# Side-chain swaps in a minibinder against a Cerasicoccus DUF4136 protein

A tryptophan lies among the β-strands of this site, with small hydrophobic side chains, charged residues and polar loops nearby. The target was a DUF4136 domain-containing protein from Cerasicoccus, possibly a single domain of it, and the binder was a helical miniprotein of 79 residues. All structures and binding effects described here were computed, not measured.

Target sequence: MLGACTTVPKVQTRYSPSADFSDVKTFAVLPMPTQITGAEPGVMVELAAPAKAAIIADMEAKGYQQAPVETADITVGLHGELLPRTQVINTGYMPQTYSDPWLNSYPYQQQQIVRNYDQGTLALEISRQGKLDWVGWSTQKRAPGATINTDNVIAGIHEILADFPPDEK

Starting binder: RSAKFYSDFLERLKRYREFFRAILGDDDDDEVDKVFSAFLSRLSERLLAAAAGGNDDEEDFLYSVSFVFFRFLEDNFPR

Folding the sequences together gives this model.
């Protein structure tokens, strides 16, 4: 559906099966990226502070406390990317009207619609002592050239972190 | 290319290789090596396409490593 509001983002997480987060007390947020791949330069000037604040708010709501990067039990990193994509949509087969008196056949042609869109990916990586233990990301289709909306980034952060820490397996 | 770039690049690859080992759940280095080689092949394709487009920004290359990793996880480790 072109021009529709954001559909429900698909959030995925993967984590080390041996990771145990039950003894984590403190976290640090790593420096925000200086750019988002595929986005206009400078987009992070406005996004960095709200994104970091959203991560901090979520982690504090879970009961964790901020600490310096050097001593925190876990670190949280954020990444973002816009990737241009082309989608070919087959709309079905439409019969061509075919009345050539010299030929007696009825060809069908497949109709295709080509759509361009940007695939936006927002990801969070959670590490302990330099080892990656948990990763969560969200992907959304966006209109090409759409401005990155700060509120959507904040909402994405909340949705990704809703799955952290993972339930015990 | 700067020394920081190469260090960051190698460290990111090491982190992701160890994550694949953790997900695979055993000491079978042959399986980890197969998975990591497939990841490196996909990464090489992405980086060659970026170079052909004239992009030599070191930070974009480092971020591309992470996004190839996320898409590789999605495609090869569904859960």
């Amino acid at each position: 559906m072109l021009g529709a509001c954001t559909t429900v983002p698909k959030v995925q997480t993967r984590y080390s099966p041996s990771a145990d987060f039950s003894d984590v007390k403190t976290f640090a947020v790593l420096p925000m990226p200086t750019q988002i791949t595929g986005a206009e330069p400078g987009v992070m000037v406005e996004l960095a502070a709200p994104a970091k604040a959203a991560i901090i708010a979520d982690m504090e709501a879970k009961g964790y406390q901020q600490a310096p990067v050097e001593t925190a039990d876990i670190t949280v990193g954020l990444h973002g990317e816009l990737l241009p994509r082309t989608q070919v949509i087959n709309t079905g087969y439409m019969p061509q009207t075919y009345s050539d008196p010299w030929l007696n056949s009825y060809p069908y042609q497949q109709q295709q619609i080509v759509r361009n869109y940007d695939q936006g990916t927002l990801a969070l990586e959670i590490s302990r002592q330099g080892k990656l233990d948990w990763v969560g990301w969200s992907t959304q289709k966006r209109a090409p050239g759409a401005t990155i909306n700060t509120d959507n980034v904040i909402a994405g952060i909340h949705e990704i972190l809703a799955d952290f820490p993972p339930d015990e397996k | 290319r700067s020394a920081k770039f190469y260090s960051d690049f190698l460290e990111r690859l090491k982190r992701y290789r160890e994550f694949f080992r953790a997900i695979l759940g055993d000491d079978d280095d042959d399986e980890v090596d197969k998975v990591f080689s497939a990841f490196l092949s996909r990464l090489s394709e992405r980086l060659l396409a970026a170079a052909a487009g004239g992009n030599d920004d070191e930070e974009d290359f480092l971020y591309s490593v992470s996004f190839v990793f996320f898409r590789f996880l999605e495609d090869n480790f569904p859960r």

Each design carried one swap in the binder and was compared with the parent, the best design up to that point.

## 1. Tyr16 to Trp

With Tyr16 to Trp included, the binder was predicted to fall far short of the parent. In helix 1, the tyrosine had hydrogen-bonded to target Glu125 and rested against Leu132, whereas tryptophan only grazed them. The larger ring, lacking a hydroxyl, probably could not serve both partners.

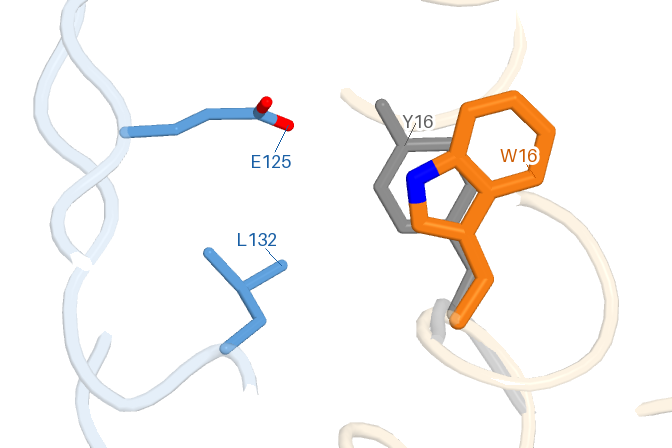
Tyr16 to Trp beside target Glu125 and Leu132, with the old side chain gray, the new one orange and target residues blue. Each close-up shows one of several predicted models, with close polar atoms joined by dashes; some don't hold up in repeat predictions, and the text doesn't count them.

## 2. Ala22 to Gln

When Ala22 to Gln was applied, modelled binding stayed about the same. This helix 1 position kept touching target Ser16, now with a hydrogen bond, and also reached Lys131. The gain may have been offset elsewhere, as hydrogen bonds to the target's Thr34–Gln35 loop were rearranged.

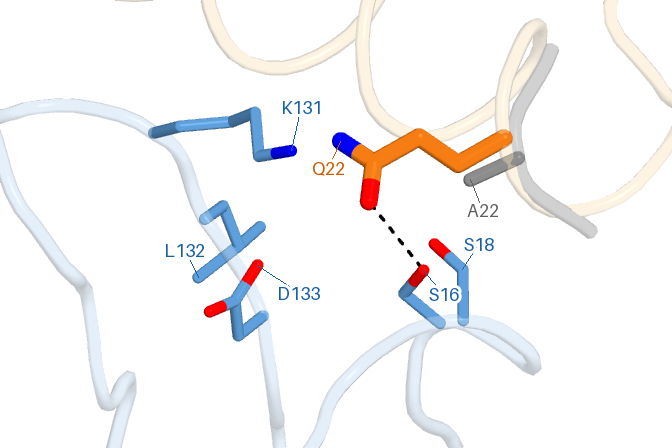
Ala22 to Gln near target Ser16 and Lys131.

## 3. Leu73 to Ile

The bottom line on Leu73 to Ile was poorer predicted binding. Both side chains lay against target Arg14 and Trp137 from helix 3. Isoleucine branches closer to the backbone, which may have suited the helix or the local fit less well.

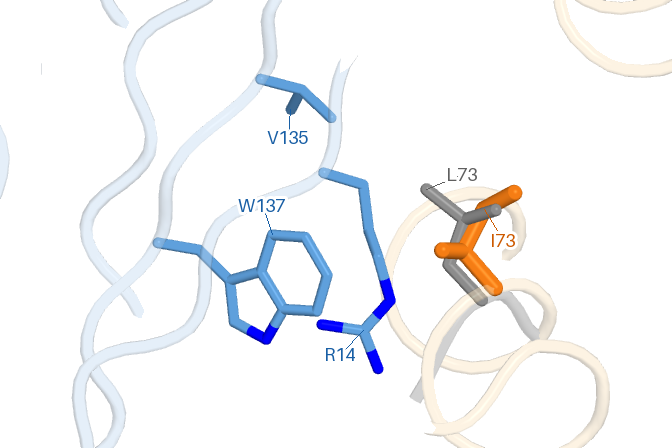
Leu73 to Ile near target Arg14 and Trp137.

## 4. Glu74 to Arg

The Glu74 to Arg variant was predicted to bind far worse. The helix 3 glutamate had touched target Gln12, but with arginine no reliable complex emerged. A positive charge was plausibly unwelcome near the target's Lys10 and Arg14.

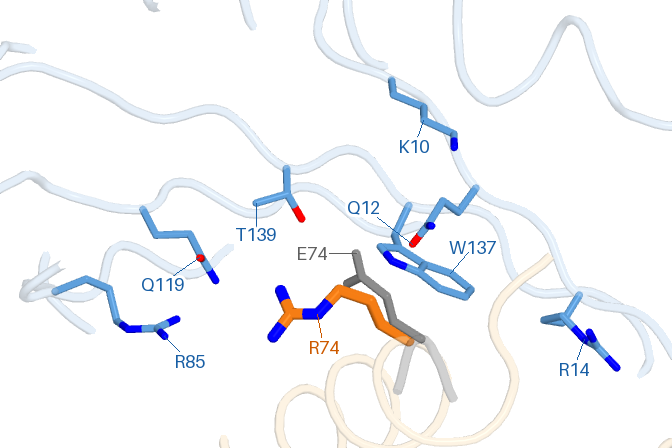
Glu74 to Arg near target Lys10, Gln12, Arg14 and Trp137.

## 5. Arg15 to Gln

Carrying Arg15 to Gln, the binder was expected to track the parent closely. The helix 1 arginine had formed a salt bridge with target Glu125 and a hydrogen bond with Ser127. Glutamine bonded to the target's Gly130 backbone instead, while binder Glu74 gained a salt bridge to target Lys10. The arginine therefore seemed replaceable.

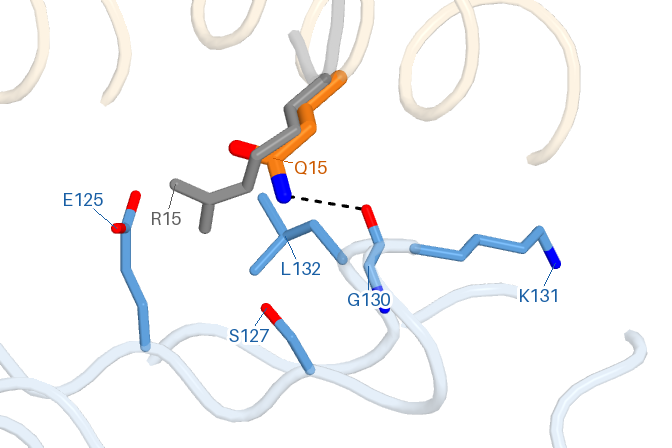
Arg15 to Gln near target Glu125, Ser127 and Gly130.

## 6. Glu74 to Asp

When Glu74 to Asp was applied, computed binding weakened sharply. Aspartate kept the charge but lost target Gln12, touching Trp137 instead. Charge alone was apparently insufficient, and the extra reach of glutamate seemed to matter.

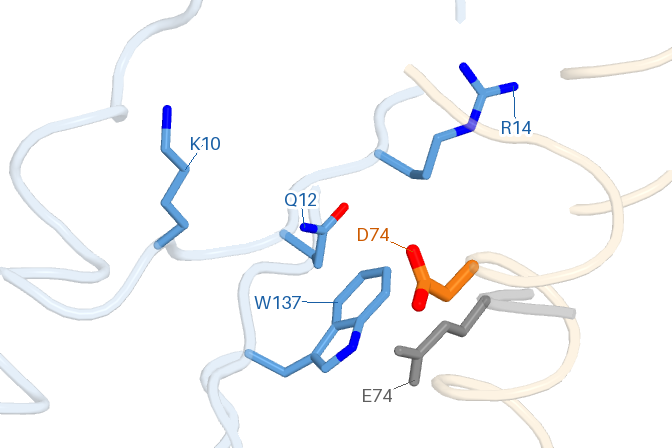
Glu74 to Asp near target Gln12 and Trp137.

## 7. Ala22 to Tyr

For Ala22 to Tyr, the upshot was much poorer predicted binding. Tyrosine still touched target Ser16 and added a hydrogen bond through its own backbone, which did not explain the loss. Since flexible glutamine had been tolerated, the rigid ring may have been harder to accommodate.

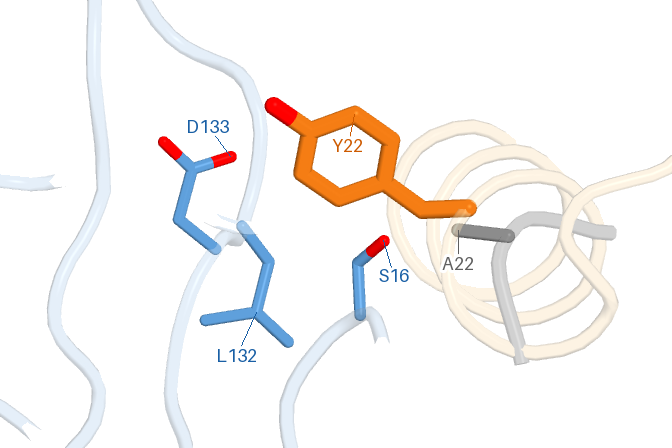
Ala22 to Tyr near target Ser16, Leu132 and Asp133.

## 8. Arg12 to Lys

The Arg12 to Lys variant bound about as well as the parent in the model. Either side chain merely brushed target His79 from helix 1, so exchanging one long cation for another presumably disturbed little.

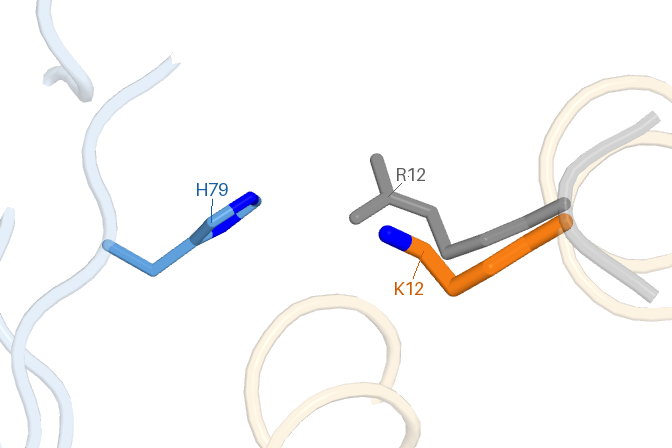
Arg12 to Lys near target His79.

## 9. Phe19 to Asn

With Phe19 to Asn in place, the binder was predicted to underperform the parent badly. From helix 1, the ring had nestled among target Arg14, Tyr15, Leu132, Asp133 and Val135. Small, polar asparagine probably could not fill this space, and the binder could not be placed with confidence.

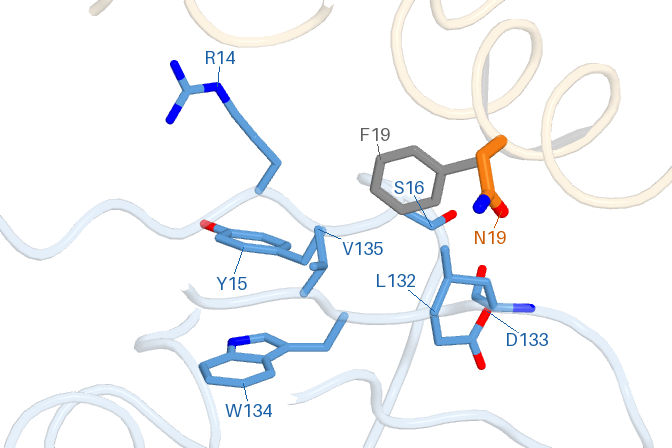
Phe19 to Asn, laid onto the parent's pose, near target Arg14, Tyr15, Leu132 and Val135.

## 10. Phe19 to Val

Once Phe19 to Val was applied, predicted binding dropped steeply. Again no dependable binding mode was found. Valine is hydrophobic but small, suggesting that the patch around target Leu132 and Val135 needed the bulk or flat shape of the ring.

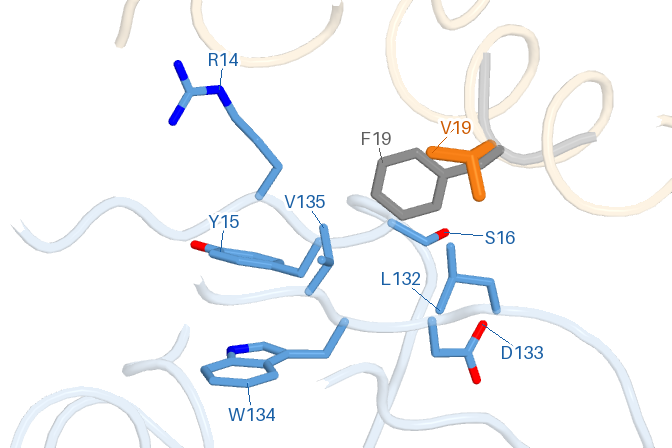
Phe19 to Val, laid onto the parent's pose, near target Arg14, Tyr15, Leu132 and Val135.

## 11. Phe77 to Glu

The net result of Phe77 to Glu was poorer modelled binding. In the binder's terminal loop, the backbone of Phe77 had hydrogen-bonded to target Arg14. Glutamate lost that bond and only skimmed Gln12 and Arg14, so the ring may have helped position the loop.

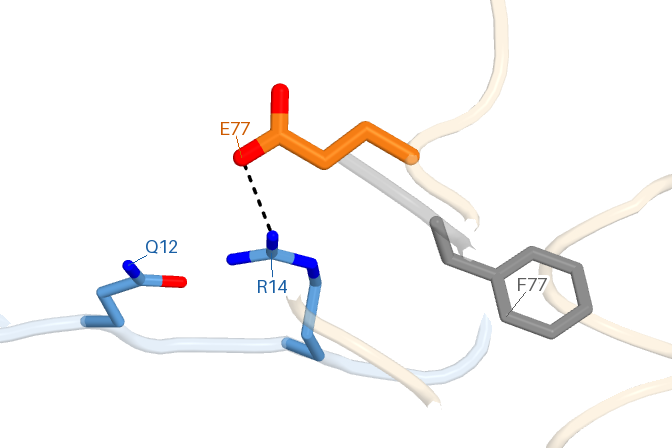
Phe77 to Glu near target Gln12 and Arg14.

## 12. Phe67 to Arg

The Phe67 to Arg variant was expected to bind far worse. The helix 3 ring had covered target His79, Gly80, Glu81 and Thr121, and without it no convincing complex formed. Glycine leaves room for a flat ring, a fit that arginine apparently could not replace even with Glu81 nearby.

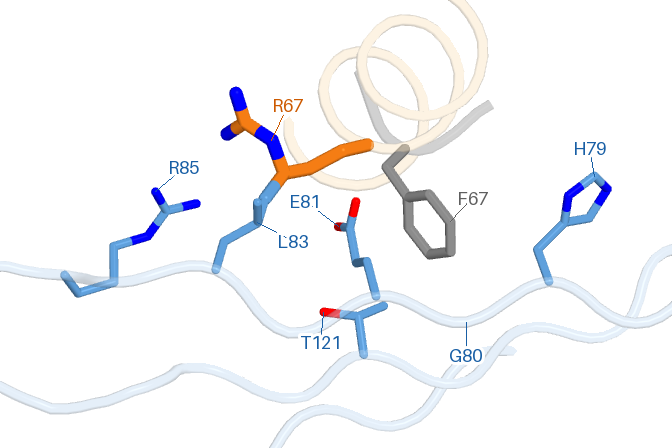
Phe67 to Arg near target His79, Gly80, Glu81 and Thr121.

## 13. Arg79 to Gln

With Arg79 to Gln included, the binder was predicted to outbind the parent. Its terminal arginine had sat near the like charge of target Lys169. Glutamine hydrogen-bonded to the backbone and side chain of target Thr13 and lay against Arg14, probably trading repulsion for a polar anchor. This design became the parent.

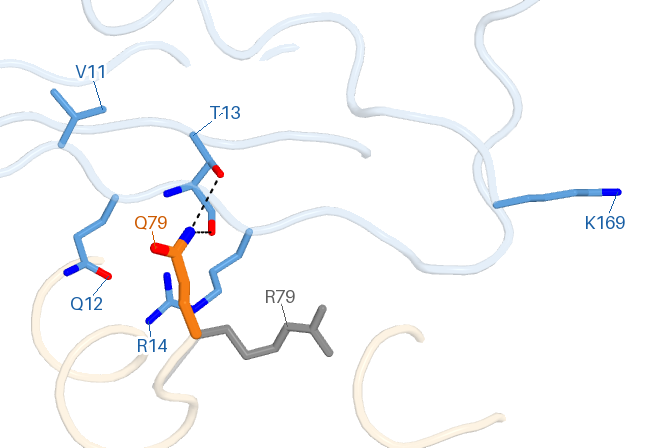
Arg79 to Gln near target Thr13, Arg14 and Lys169.

## 14. Leu73 to Val

When Leu73 to Val was applied, computed binding weakened greatly. Valine still met target Arg14 and Trp137, although binder Phe19 lost touch with target Asp133. Valine branches like isoleucine and is shorter, so a looser fit could explain the larger penalty.

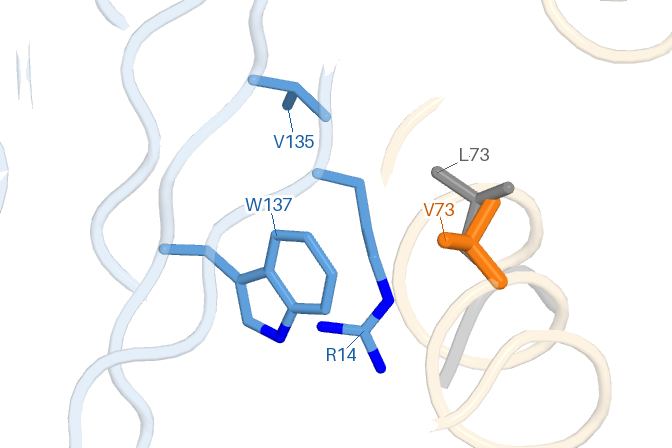
Leu73 to Val near target Arg14 and Trp137.

## 15. Arg15 to Ile

The bottom line on Arg15 to Ile was improved predicted binding. In this parent, Arg15 only leaned on target Leu132, without its earlier salt bridge. Isoleucine made little contact with Gly130 or Leu132, but binder Arg12 now paired with target Glu125. The benefit was possibly indirect, though glutamine here had not helped the earlier parent. This swap was carried forward alongside Gln79.

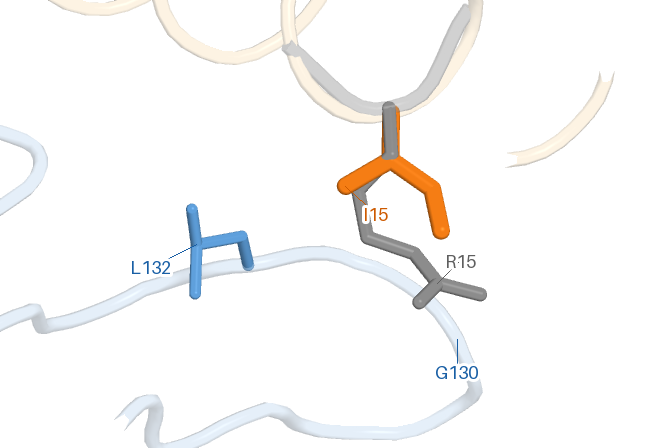
Arg15 to Ile near target Gly130 and Leu132.

## 16. Glu74 to Val

The Glu74 to Val variant was predicted to bind far worse. By now the glutamate formed a salt bridge with target Lys10, hydrogen-bonded to Gln12 and rested against Trp137. Valine offered neither its charge nor its reach, and no trustworthy complex was obtained.

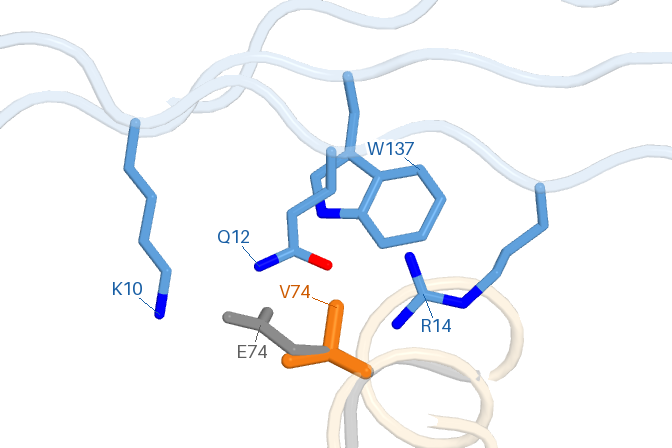
Glu74 to Val, laid onto the parent's pose, near target Lys10, Gln12 and Trp137.

## 17. Phe5 to Tyr

Carrying Phe5 to Tyr, the binder was expected to underperform the parent. Neither ring, early in helix 1, made lasting contact with the target. Binder Arg71 left target Arg85 and hydrogen-bonded to Thr121, a seemingly helpful shift, so the contacts left this loss unexplained.

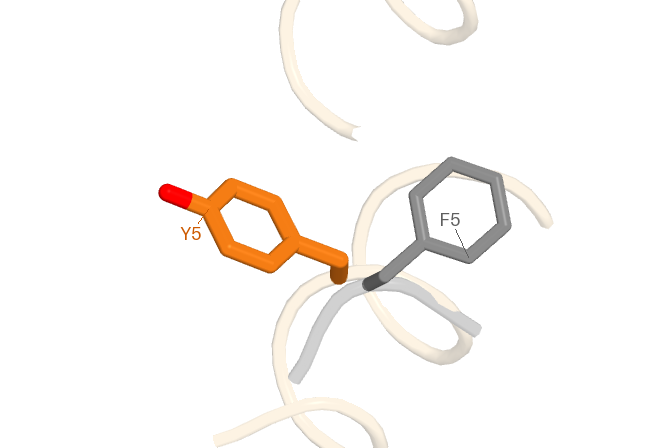
Phe5 to Tyr, with no target residue close enough to be drawn.

## 18. Ser66 to Glu

When Ser66 to Glu was applied, modelled binding weakened. The helix 3 serine had touched target His79. Glutamate added a hydrogen bond there but approached the like charge of target Glu125, and binder Asp60 and Tyr63 lost contact with target Gln35. These costs probably outweighed the new bond.

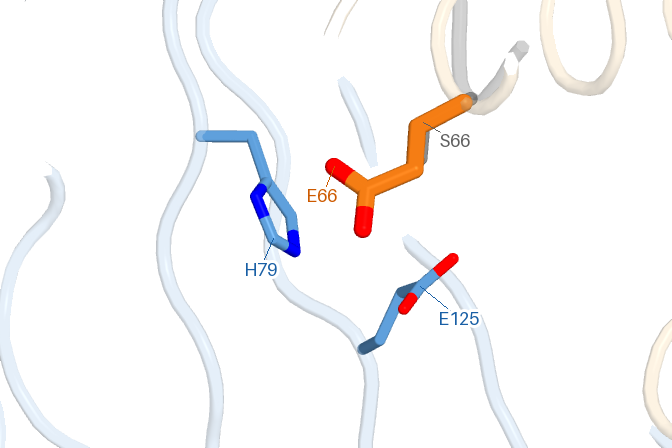
Ser66 to Glu near target His79 and Glu125.

## The final design

The best design combined Arg79 to Gln with Arg15 to Ile. It was predicted to bind far better than the starting binder, with a confidently modelled interface.

Final binder: RSAKFYSDFLERLKIYREFFRAILGDDDDDEVDKVFSAFLSRLSERLLAAAAGGNDDEEDFLYSVSFVFFRFLEDNFPQ

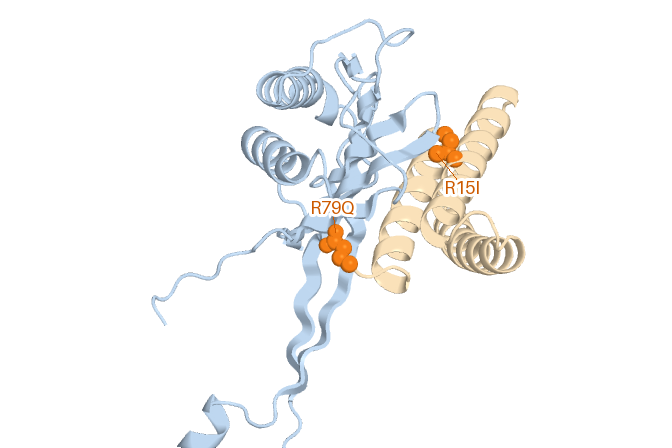
The final complex, with the target pale blue, the binder pale orange and the swapped side chains as orange spheres.

## What the target wants

The predictions favored a binder with aromatic anchors: Phe19 against target Leu132 and Val135, Phe67 over Gly80, and Tyr16 offering its hydroxyl to Glu125. Binder Phe70 also spanned the strands from target His79 to Trp137, but was never swapped. Near that tryptophan, the preferred binder residues were leucine at 73 and glutamate at 74, the latter long enough to reach target Lys10 and Gln12.

At the binder's edges, the models favored Phe77, a neutral Gln79 bonding to target Thr13, and isoleucine over arginine at 15. They disfavored smaller or charged replacements for the anchoring phenylalanines, β-branched residues at 73, tryptophan at 16, tyrosine at 5 or 22, and like charges near target Lys10, Glu125 or Lys169.